Q: What is the target, and where does the binder sit?

A: The target is the phosphocarrier protein HPr. An antibody Fv is modelled against a site spanning strands, loops and part of a helix. The effects described here come from computed assessments of the interface, not from experiments.

Q: Here are the sequences, numbered sequentially along each chain rather than by an antibody scheme.

Target: MKSFDYVIKDPVGMHARPAAVLAKLVKESMTDVIITANGKSVDASQLMLVMGMGIKMGTKINVTIEGAKEEEAEEKLKEFFESRL

Starting Fv: VH: EVQLQESGPSLVKPSQTLSLTCSVTGDSTTLAMVSWIRKFPGNKLEYMGYIFHDGITYYHPSLKSRISITRDTSKNQYYLQLNSVTTEDTATYYCASGPGTVWGAGTTVTVSS VL: DIVLTQSPATLSVTPGDSVSLSCRASQSISDDLHWYQQKSHESPRLLIKYASMSMSGIPSRFSGSGSGTDFTLSINSVETEDFGMYFCQQTNQRPFTFGGGTKLEIK

The predicted pose of the binder on its target:
């Protein structure tokens, strides 16, 4: 199981476009990915659940990744957050 | 390399509480998500609920008033408690990693007088 | 709740035949559809995740297709070890639901 924290830098926050890209990345990774933010935890493959978390600029999130390819998935997810959010 | 195994009673009387244990072995890491699923006579599958690594749970609405899913991270064990059972709760019970990635062997529970 | 309707309920085939199993959702579930195999006296085995993504170690004769409401599991050249039950599952919204299953049996 891999885990990292990230503080959202995008001024609009986790809006529909990056949430959809995230859901696609999570599905393609074939790992279980859980996002924790604002006292809520959801399966990151679920676009509507992620959108309901209230993630905005300055929100600290936790990303937890578990599966056979969790190391590769962690690197791709870190790159996604750093480049898009 | 993750293995799950259910254990508990095979027979429970109506109105009692069904308690099952899921033991996880093979990989020493904590699972991100564990699900409980049951299969009724006649091959009908029902997703009962899940627990995340941080303890956050979700329960099927039809079970919410009588189900509890918990864990002991020090033992790599996950627990299902179903209160006030009836004969309609007769099923094979499974735990699984994720929403159904790896399944346990299953345990058959009969609810009968 | 999202209803998944699997058809046919029973499919009788000879080894070597190619077959298609259908799963239809009562509303769009995007690609959040997964296929399981359950042989006699075994627990379910995840074959296909997200409509078309094969799990590691699954024989290449298994493939999945579809999106939205109509999904297909295809088995090219059925082998004797393939006989058993096949279930679809959706994870688009909670509660997660399963189809009623298709029994693949020897003719």
């Amino acid at each position: 199981m891999k885990s990292f924290d990230y503080v959202i830098k995008d001024p609009v926050g986790m809006h529909a476009r990056p949430a959809a890209v995230l859901a696609k990345l999570v599905k393609e990774s074939m790992t279980d990915v859980i996002i924790t933010a604002n006292g809520k935890s959801v399966d990151a493959s679920q676009l509507m659940l992620v959108m309901g978390m209230g993630i905005k600029m300055g929100t600290k999130i936790n990303v937890t990744i578990e599966g056979a390819k969790e190391e590769e998935a962690e690197e791709k997810l870190k790159e996604f957050f750093e480049s898009r959010l | 390399e993750v293995q799950l195994q259910e254990s508990g009673p095979s027979l429970v009387k109506p109105s009692q509480t069904l308690s099952l244990t899921c033991s996880v072995t093979g990989d020493s890491t904590t699972l991100a998500m564990v699900s409980w699923i049951r299969k009724f006579p006649g091959n009908k599958l029902e997703y009962m609920g899940y627990i995340f690594h941080d303890g956050i749970t979700y329960y099927h609405p039809s079970l919410k008033s009588r189900i509890s899913i918990t864990r002991d991270t020090s033992k790599n064990q996950y627990y299902l408690q179903l209160n006030s059972v009836t004969t309609e709760d007769t099923a094979t019970y499974y735990c699984a990693s994720g929403p159904g990635t790896v399944w346990g062997a299953g345990t058959t529970v009969t609810v009968s007088s | 709740d999202i209803v998944l309707t699997q058809s046919p309920a029973t499919l009788s085939v000879t080894p070597g035949d190619s077959v298609s199993l259908s799963c239809r959702a009562s509303q769009s579930i995007s690609d959040d559809l997964h296929w399981y195999q359950q042989k006699s006296h075994e627990s379910p085995r995840l074959l296909i995740k997200y409509a078309s993504m094969s799990m590691s170690g699954i024989p290449s004769r298994f493939s999945g297709s579809g999106s939205g409401t109509d999904f297909t599991l295809s088995i090219n050249s059925v082998e004797t070890e393939d006989f058993g039950m096949y279930f679809c599952q959706q994870t688009n919204q909670r509660p997660f639901t399963f189809g009623g299953g298709t029994k693949l049996e020897i003719k």

Each round is compared with the parent, the best design so far. The first changes L to P at position 31 of VH, in CDR-H1, where leucine grazes target E66. What happens?

A: The variant ranks about the same, so the parent stays. Proline brushes target M1 and E66, and VH I56 gains contact with target K40. Neither residue at 31 seems to contribute much.

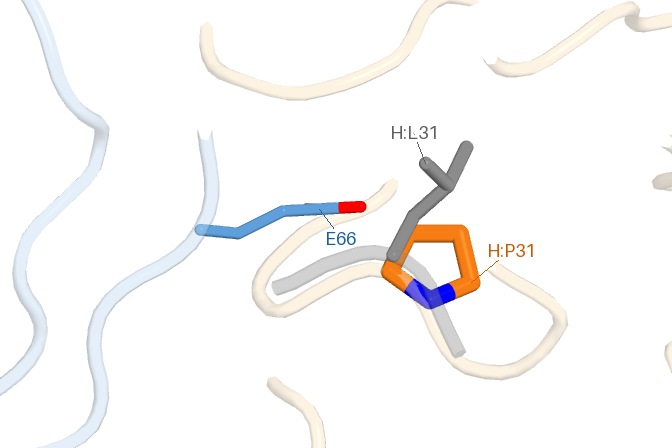
VH L to P at position 31 near target E66, with the old side chain gray, the new one orange and target residues blue. The close-ups each come from a single predicted structure, whose polar contacts are dashed; the description keeps to bonds found in a majority of the models.

Q: In CDR-H2, VH F52 rests against target I34, S41 and V42. What about F to L at position 52?

A: It is predicted to bind more tightly and becomes the parent. Leucine keeps I34 and S41 but loses V42. A smaller, flexible hydrophobic side chain may fit beside I34 more comfortably than a ring.

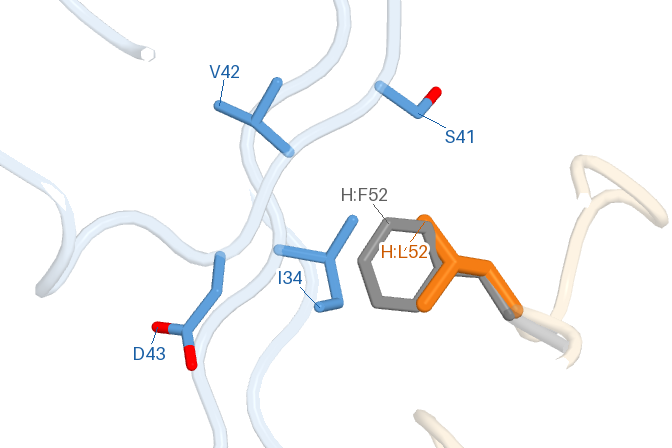
VH F to L at position 52, with target I34, S41, V42 and D43.

Q: VH I56 lies against target S41. How does I to G at position 56 fare?

A: It ranks lower and is dropped. Glycine makes no lasting contact with the target. Removing the side chain probably uncovers this edge of the interface and may loosen the loop.

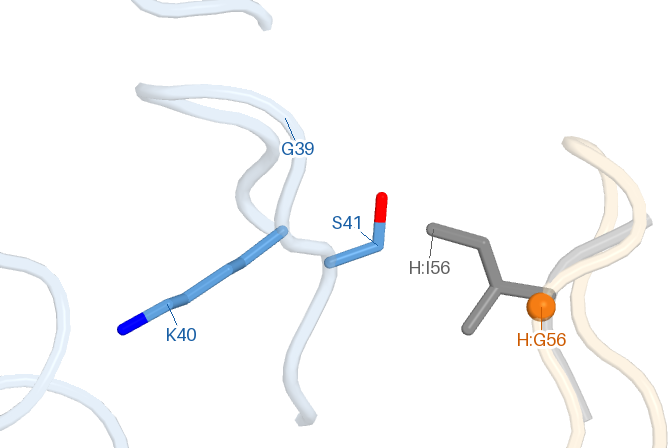
VH I to G at position 56, with target G39, K40 and S41.

Q: VH L52 touches target I34 and S41. What does L to H at position 52 do?

A: Predicted binding is much weaker, so leucine stays. Histidine reaches I34, S41 and V42, but neighboring VH H53 loses its contacts with target I34 and T64, including the hydrogen bond to T64. A polar ring probably suits this hydrophobic spot poorly and disturbs its neighbor.

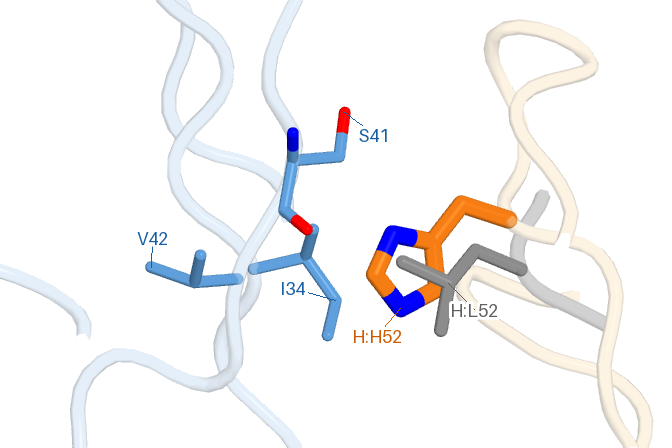
VH L to H at position 52, with target I34, S41 and V42.

Q: VH A32 lightly touches target M1, D32, I34 and E66. And A to V at position 32?

A: The variant is predicted to bind more weakly and is set aside. Valine presses against all of those residues and target T64 too. More contact need not help: the branched side chain may crowd the site or shield the acidic groups from water.

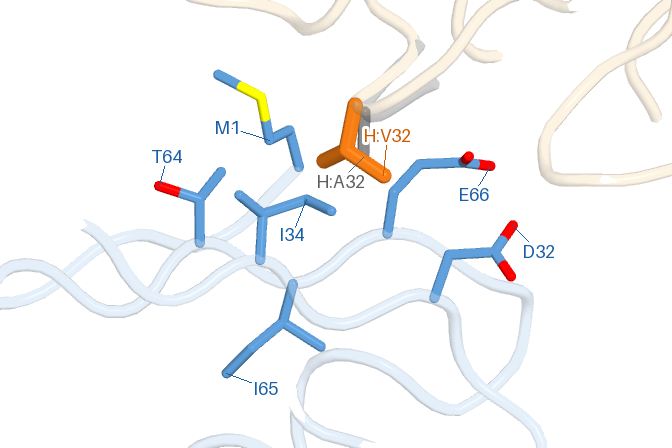
VH A to V at position 32, with target M1, D32, I34, T64 and E66.

Q: In CDR-L2, VL Y50 lies against target K27 and hydrogen-bonds to target S45. What follows from Y to N at position 50?

A: It ranks far lower, and tyrosine stays. The complex cannot be placed reliably, so new contacts are unknown. Asparagine probably lacks the broad surface that covers the lysine's hydrocarbon stem.

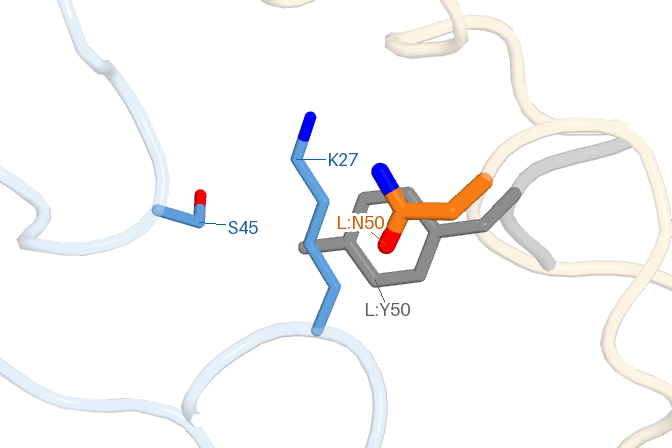
VL Y to N at position 50, with target K27 and S45.

Q: What about Y to D at position 50 of VL, replacing the same contacts with target K27 and S45?

A: This too is predicted to bind far more weakly and is discarded, with no dependable binding geometry. Aspartate could in principle pair with lysine, but charge apparently cannot substitute for the ring, especially with VL D31 and D32 already engaging K27.

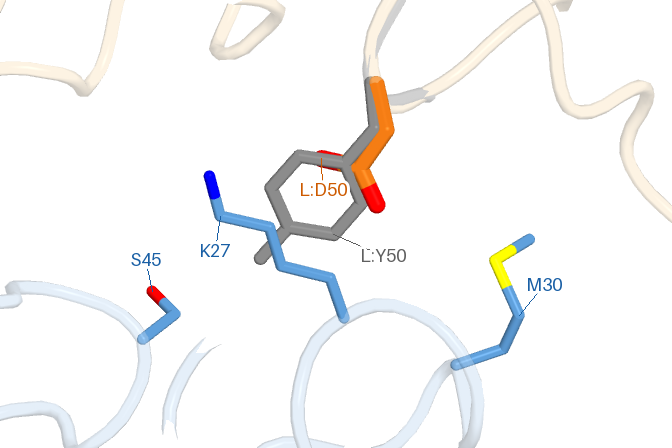
VL Y to D at position 50, overlaid on the parent's pose, with target K27, M30 and S45.

Q: VH G98, in CDR-H3, just reaches target D32. How does G to H at position 98 turn out?

A: It ranks much lower, so glycine remains. The model settles on no trustworthy arrangement. There may be no room for a side chain, or this short loop may need glycine's backbone freedom.

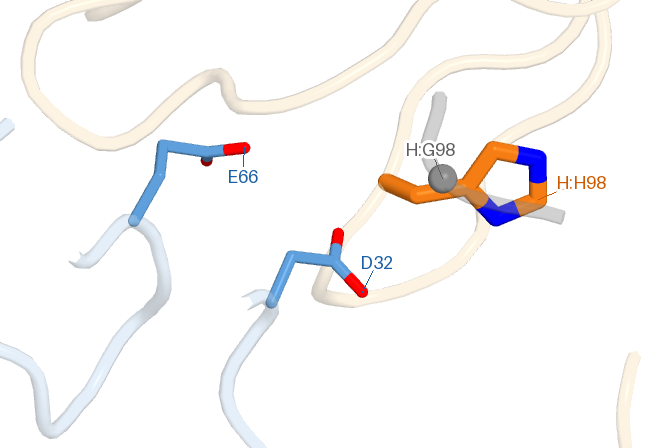
VH G to H at position 98, overlaid on the parent's pose, with target D32 and E66.

Q: VH T101 also skims target D32. What comes of T to R at position 101?

A: Predicted binding is tighter, and this becomes the parent. Arginine forms salt bridges with target D32 and E66. Its length and positive charge likely suit an acidic patch that threonine hardly reaches.

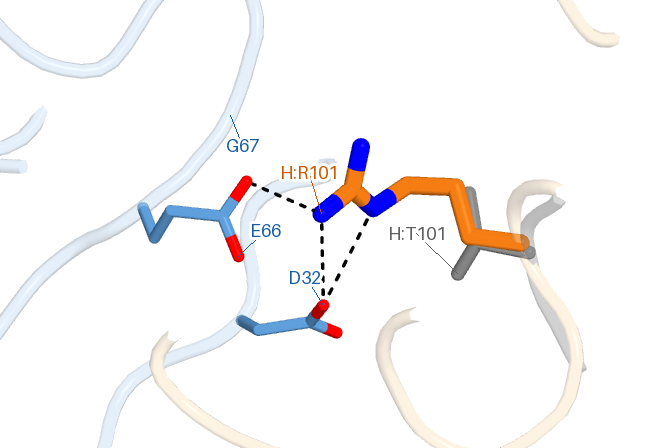
VH T to R at position 101, with target D32, E66 and G67.

Q: In CDR-L3, VL N92 grazes target Q46. And N to S at position 92?

A: The ranking is essentially unchanged, and the parent stays. Serine touches Q46 just as lightly, while VH L31 settles against target E66. Either small polar residue seems acceptable at this peripheral position.

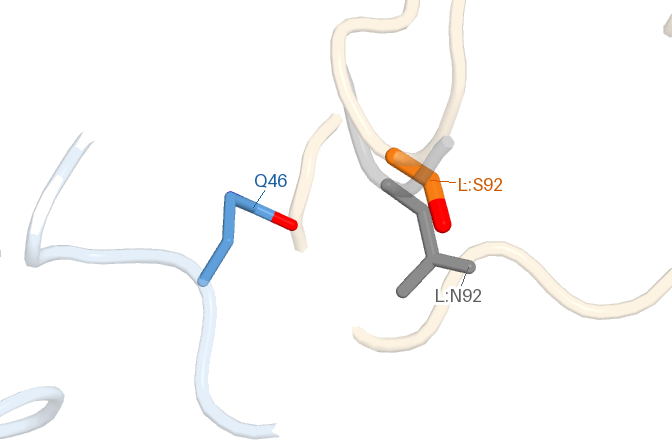
VL N to S at position 92, with target Q46.

Q: In the present parent, the backbone of VH A32 hydrogen-bonds to target E66. What does A to V at position 32 do here?

A: It ranks lower again and is not kept. Valine preserves that bond and adds contacts with target M1, D32, I34, T64 and E66. The same outcome in both backgrounds suggests that the smaller alanine fits this space better.

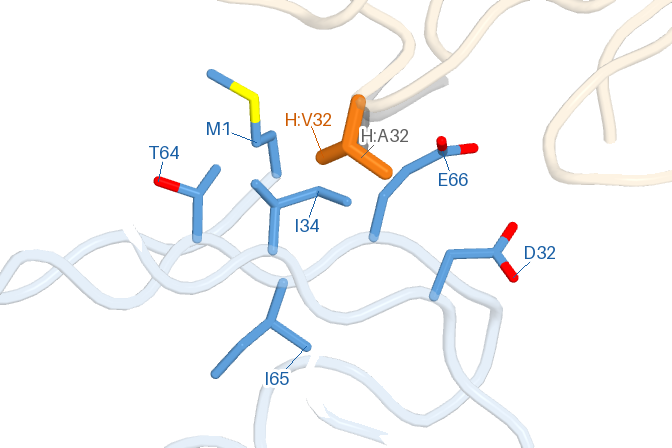
VH A to V at position 32, with target M1, D32, I34, T64 and E66.

Q: Next is G to D at position 98 of VH, where glycine sits at the edge of target D32. What is the result?

A: The variant is predicted to bind much more weakly and is dropped. Its placement is too uncertain to assign contacts. Repulsion from target D32 and E66 may contribute, but since histidine also fares badly, losing glycine is the likelier shared cause.

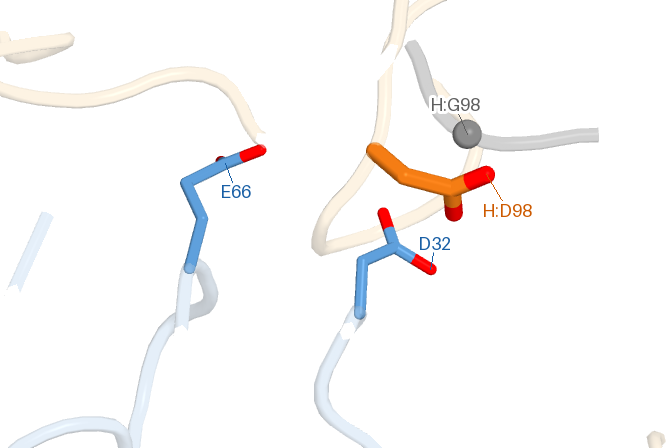
VH G to D at position 98, overlaid on the parent's pose, with target D32 and E66.

Q: VL Y50 now rests on target K27 without a steady bond to target S45. What about Y to F at position 50?

A: The two rank about equally, so tyrosine stays. Phenylalanine covers K27 as well. Together with the asparagine and aspartate results, this suggests that the ring matters and the hydroxyl is dispensable.

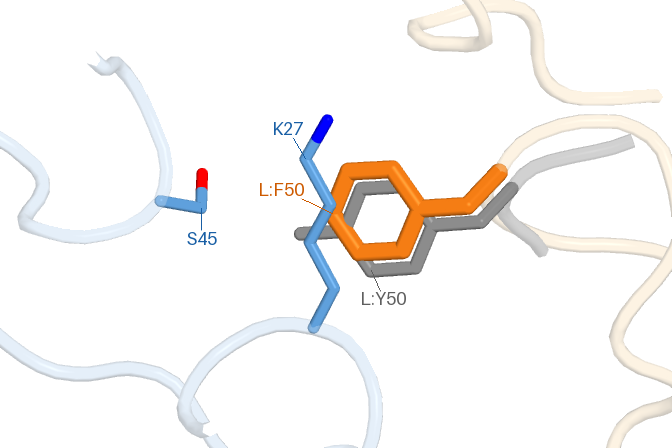
VL Y to F at position 50, with target K27 and S45.

Q: VH R101 pairs with target D32 and E66. How does R to M at position 101 compare?

A: It ranks far lower, and arginine is retained. No reliable model of the complex emerges. Methionine is long but cannot form salt bridges, which points to charge as the source of arginine's advantage.

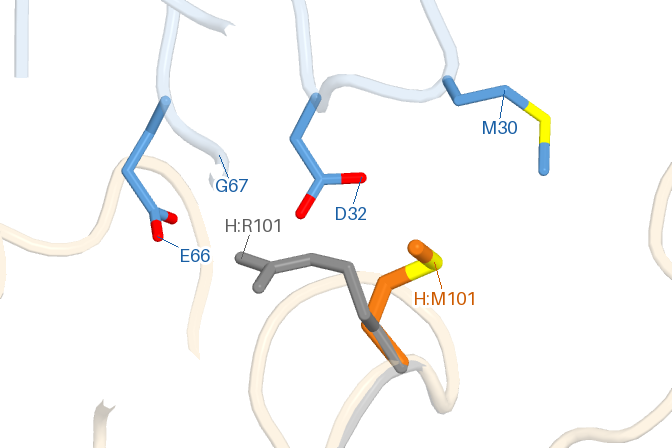
VH R to M at position 101, overlaid on the parent's pose, with target M30, D32, E66 and G67.

Q: VH V34 has no persistent contact with the target. What happens with V to L at position 34?

A: It is predicted to bind more tightly and is carried forward. Leucine does not touch the target either. Elsewhere, the VH G98 backbone gains a hydrogen bond to target D32 and VL D32 gains one to target Q46, while VH I56 leaves target S41. Altered packing within VH may reposition the loops, though the contacts do not establish this.

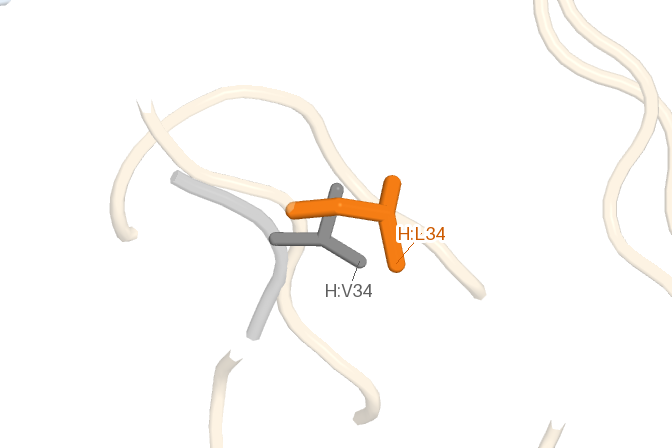
VH V to L at position 34, with no target residue close enough to be drawn.

Q: VH D54 hydrogen-bonds to target S41. What about D to N at position 54?

A: This ranks higher and becomes the parent. Asparagine keeps the bond, while VH L52 loses contact with S41. The contacts alone do not explain the gain, but a neutral amide may cost less to take out of water than a carboxylate.

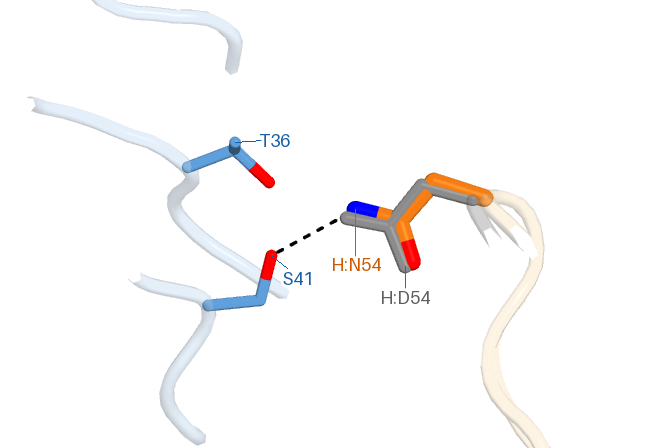
VH D to N at position 54, with target T36 and S41.

Q: In CDR-L1, VL D31 forms a salt bridge with target K27. What does D to L at position 31 do?

A: Predicted binding is far weaker, so aspartate stays. Leucine makes no steady target contact, and VL D32 loses its bond to target Q46. VH L52 regains target S41 and the VL T91 backbone bonds to Q46, but these apparently cannot offset the lost charge pair.

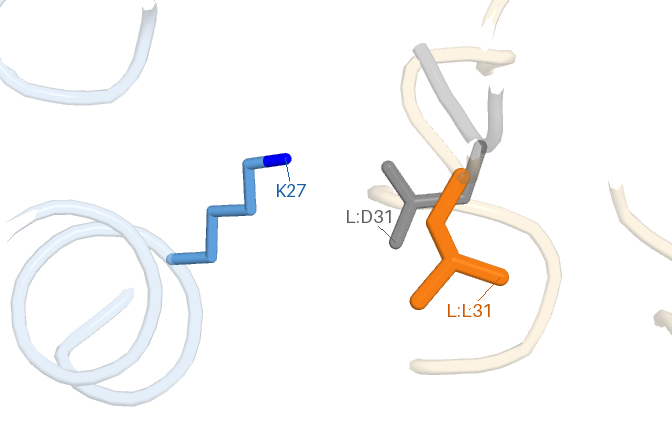
VL D to L at position 31, with target K27.

Q: Which design is best overall?

A: The one with four VH mutations: V to L at position 34, F to L at position 52, D to N at position 54 and T to R at position 101. It ranks far higher than the start, and its interface is predicted with confidence.

Final Fv: VH: EVQLQESGPSLVKPSQTLSLTCSVTGDSTTLAMLSWIRKFPGNKLEYMGYILHNGITYYHPSLKSRISITRDTSKNQYYLQLNSVTTEDTATYYCASGPGRVWGAGTTVTVSS VL: DIVLTQSPATLSVTPGDSVSLSCRASQSISDDLHWYQQKSHESPRLLIKYASMSMSGIPSRFSGSGSGTDFTLSINSVETEDFGMYFCQQTNQRPFTFGGGTKLEIK

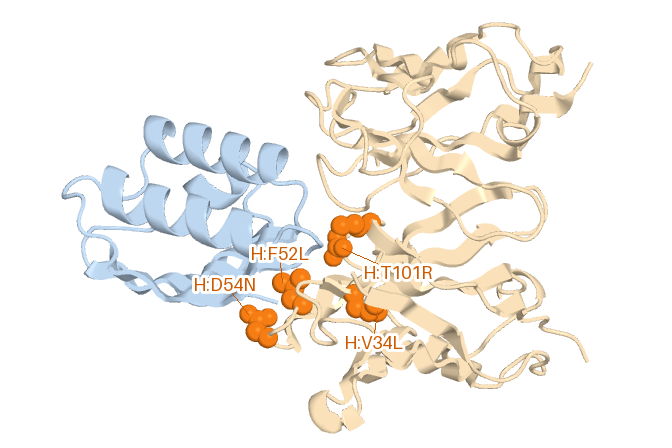
The whole final complex, with the target pale blue, the binder pale orange and side chains that differ from the start as orange spheres.

Q: What does this target want from a binder?

A: The predictions favor complementary charges at two patches. Target K27 takes acidic partners at VL 31 and 32, plus an aromatic ring at VL 50. Target D32 and E66 take arginine at VH 101, with VL K49 also pairing with D32.

Around target I34, they favor leucine at VH 52, alongside VH H53, which bonds to target T64. Asparagine at VH 54 suits target S41, and leucine at VH 34 appears to help indirectly. VL K49, M53 and M55 cover target M30, though no round tests them.

They favor keeping glycine at VH 98, alanine at VH 32 and a side chain at VH 56. The changes to avoid are histidine at VH 52, small polar residues at VL 50, and hydrophobic replacements for the charges at VL 31 and VH 101.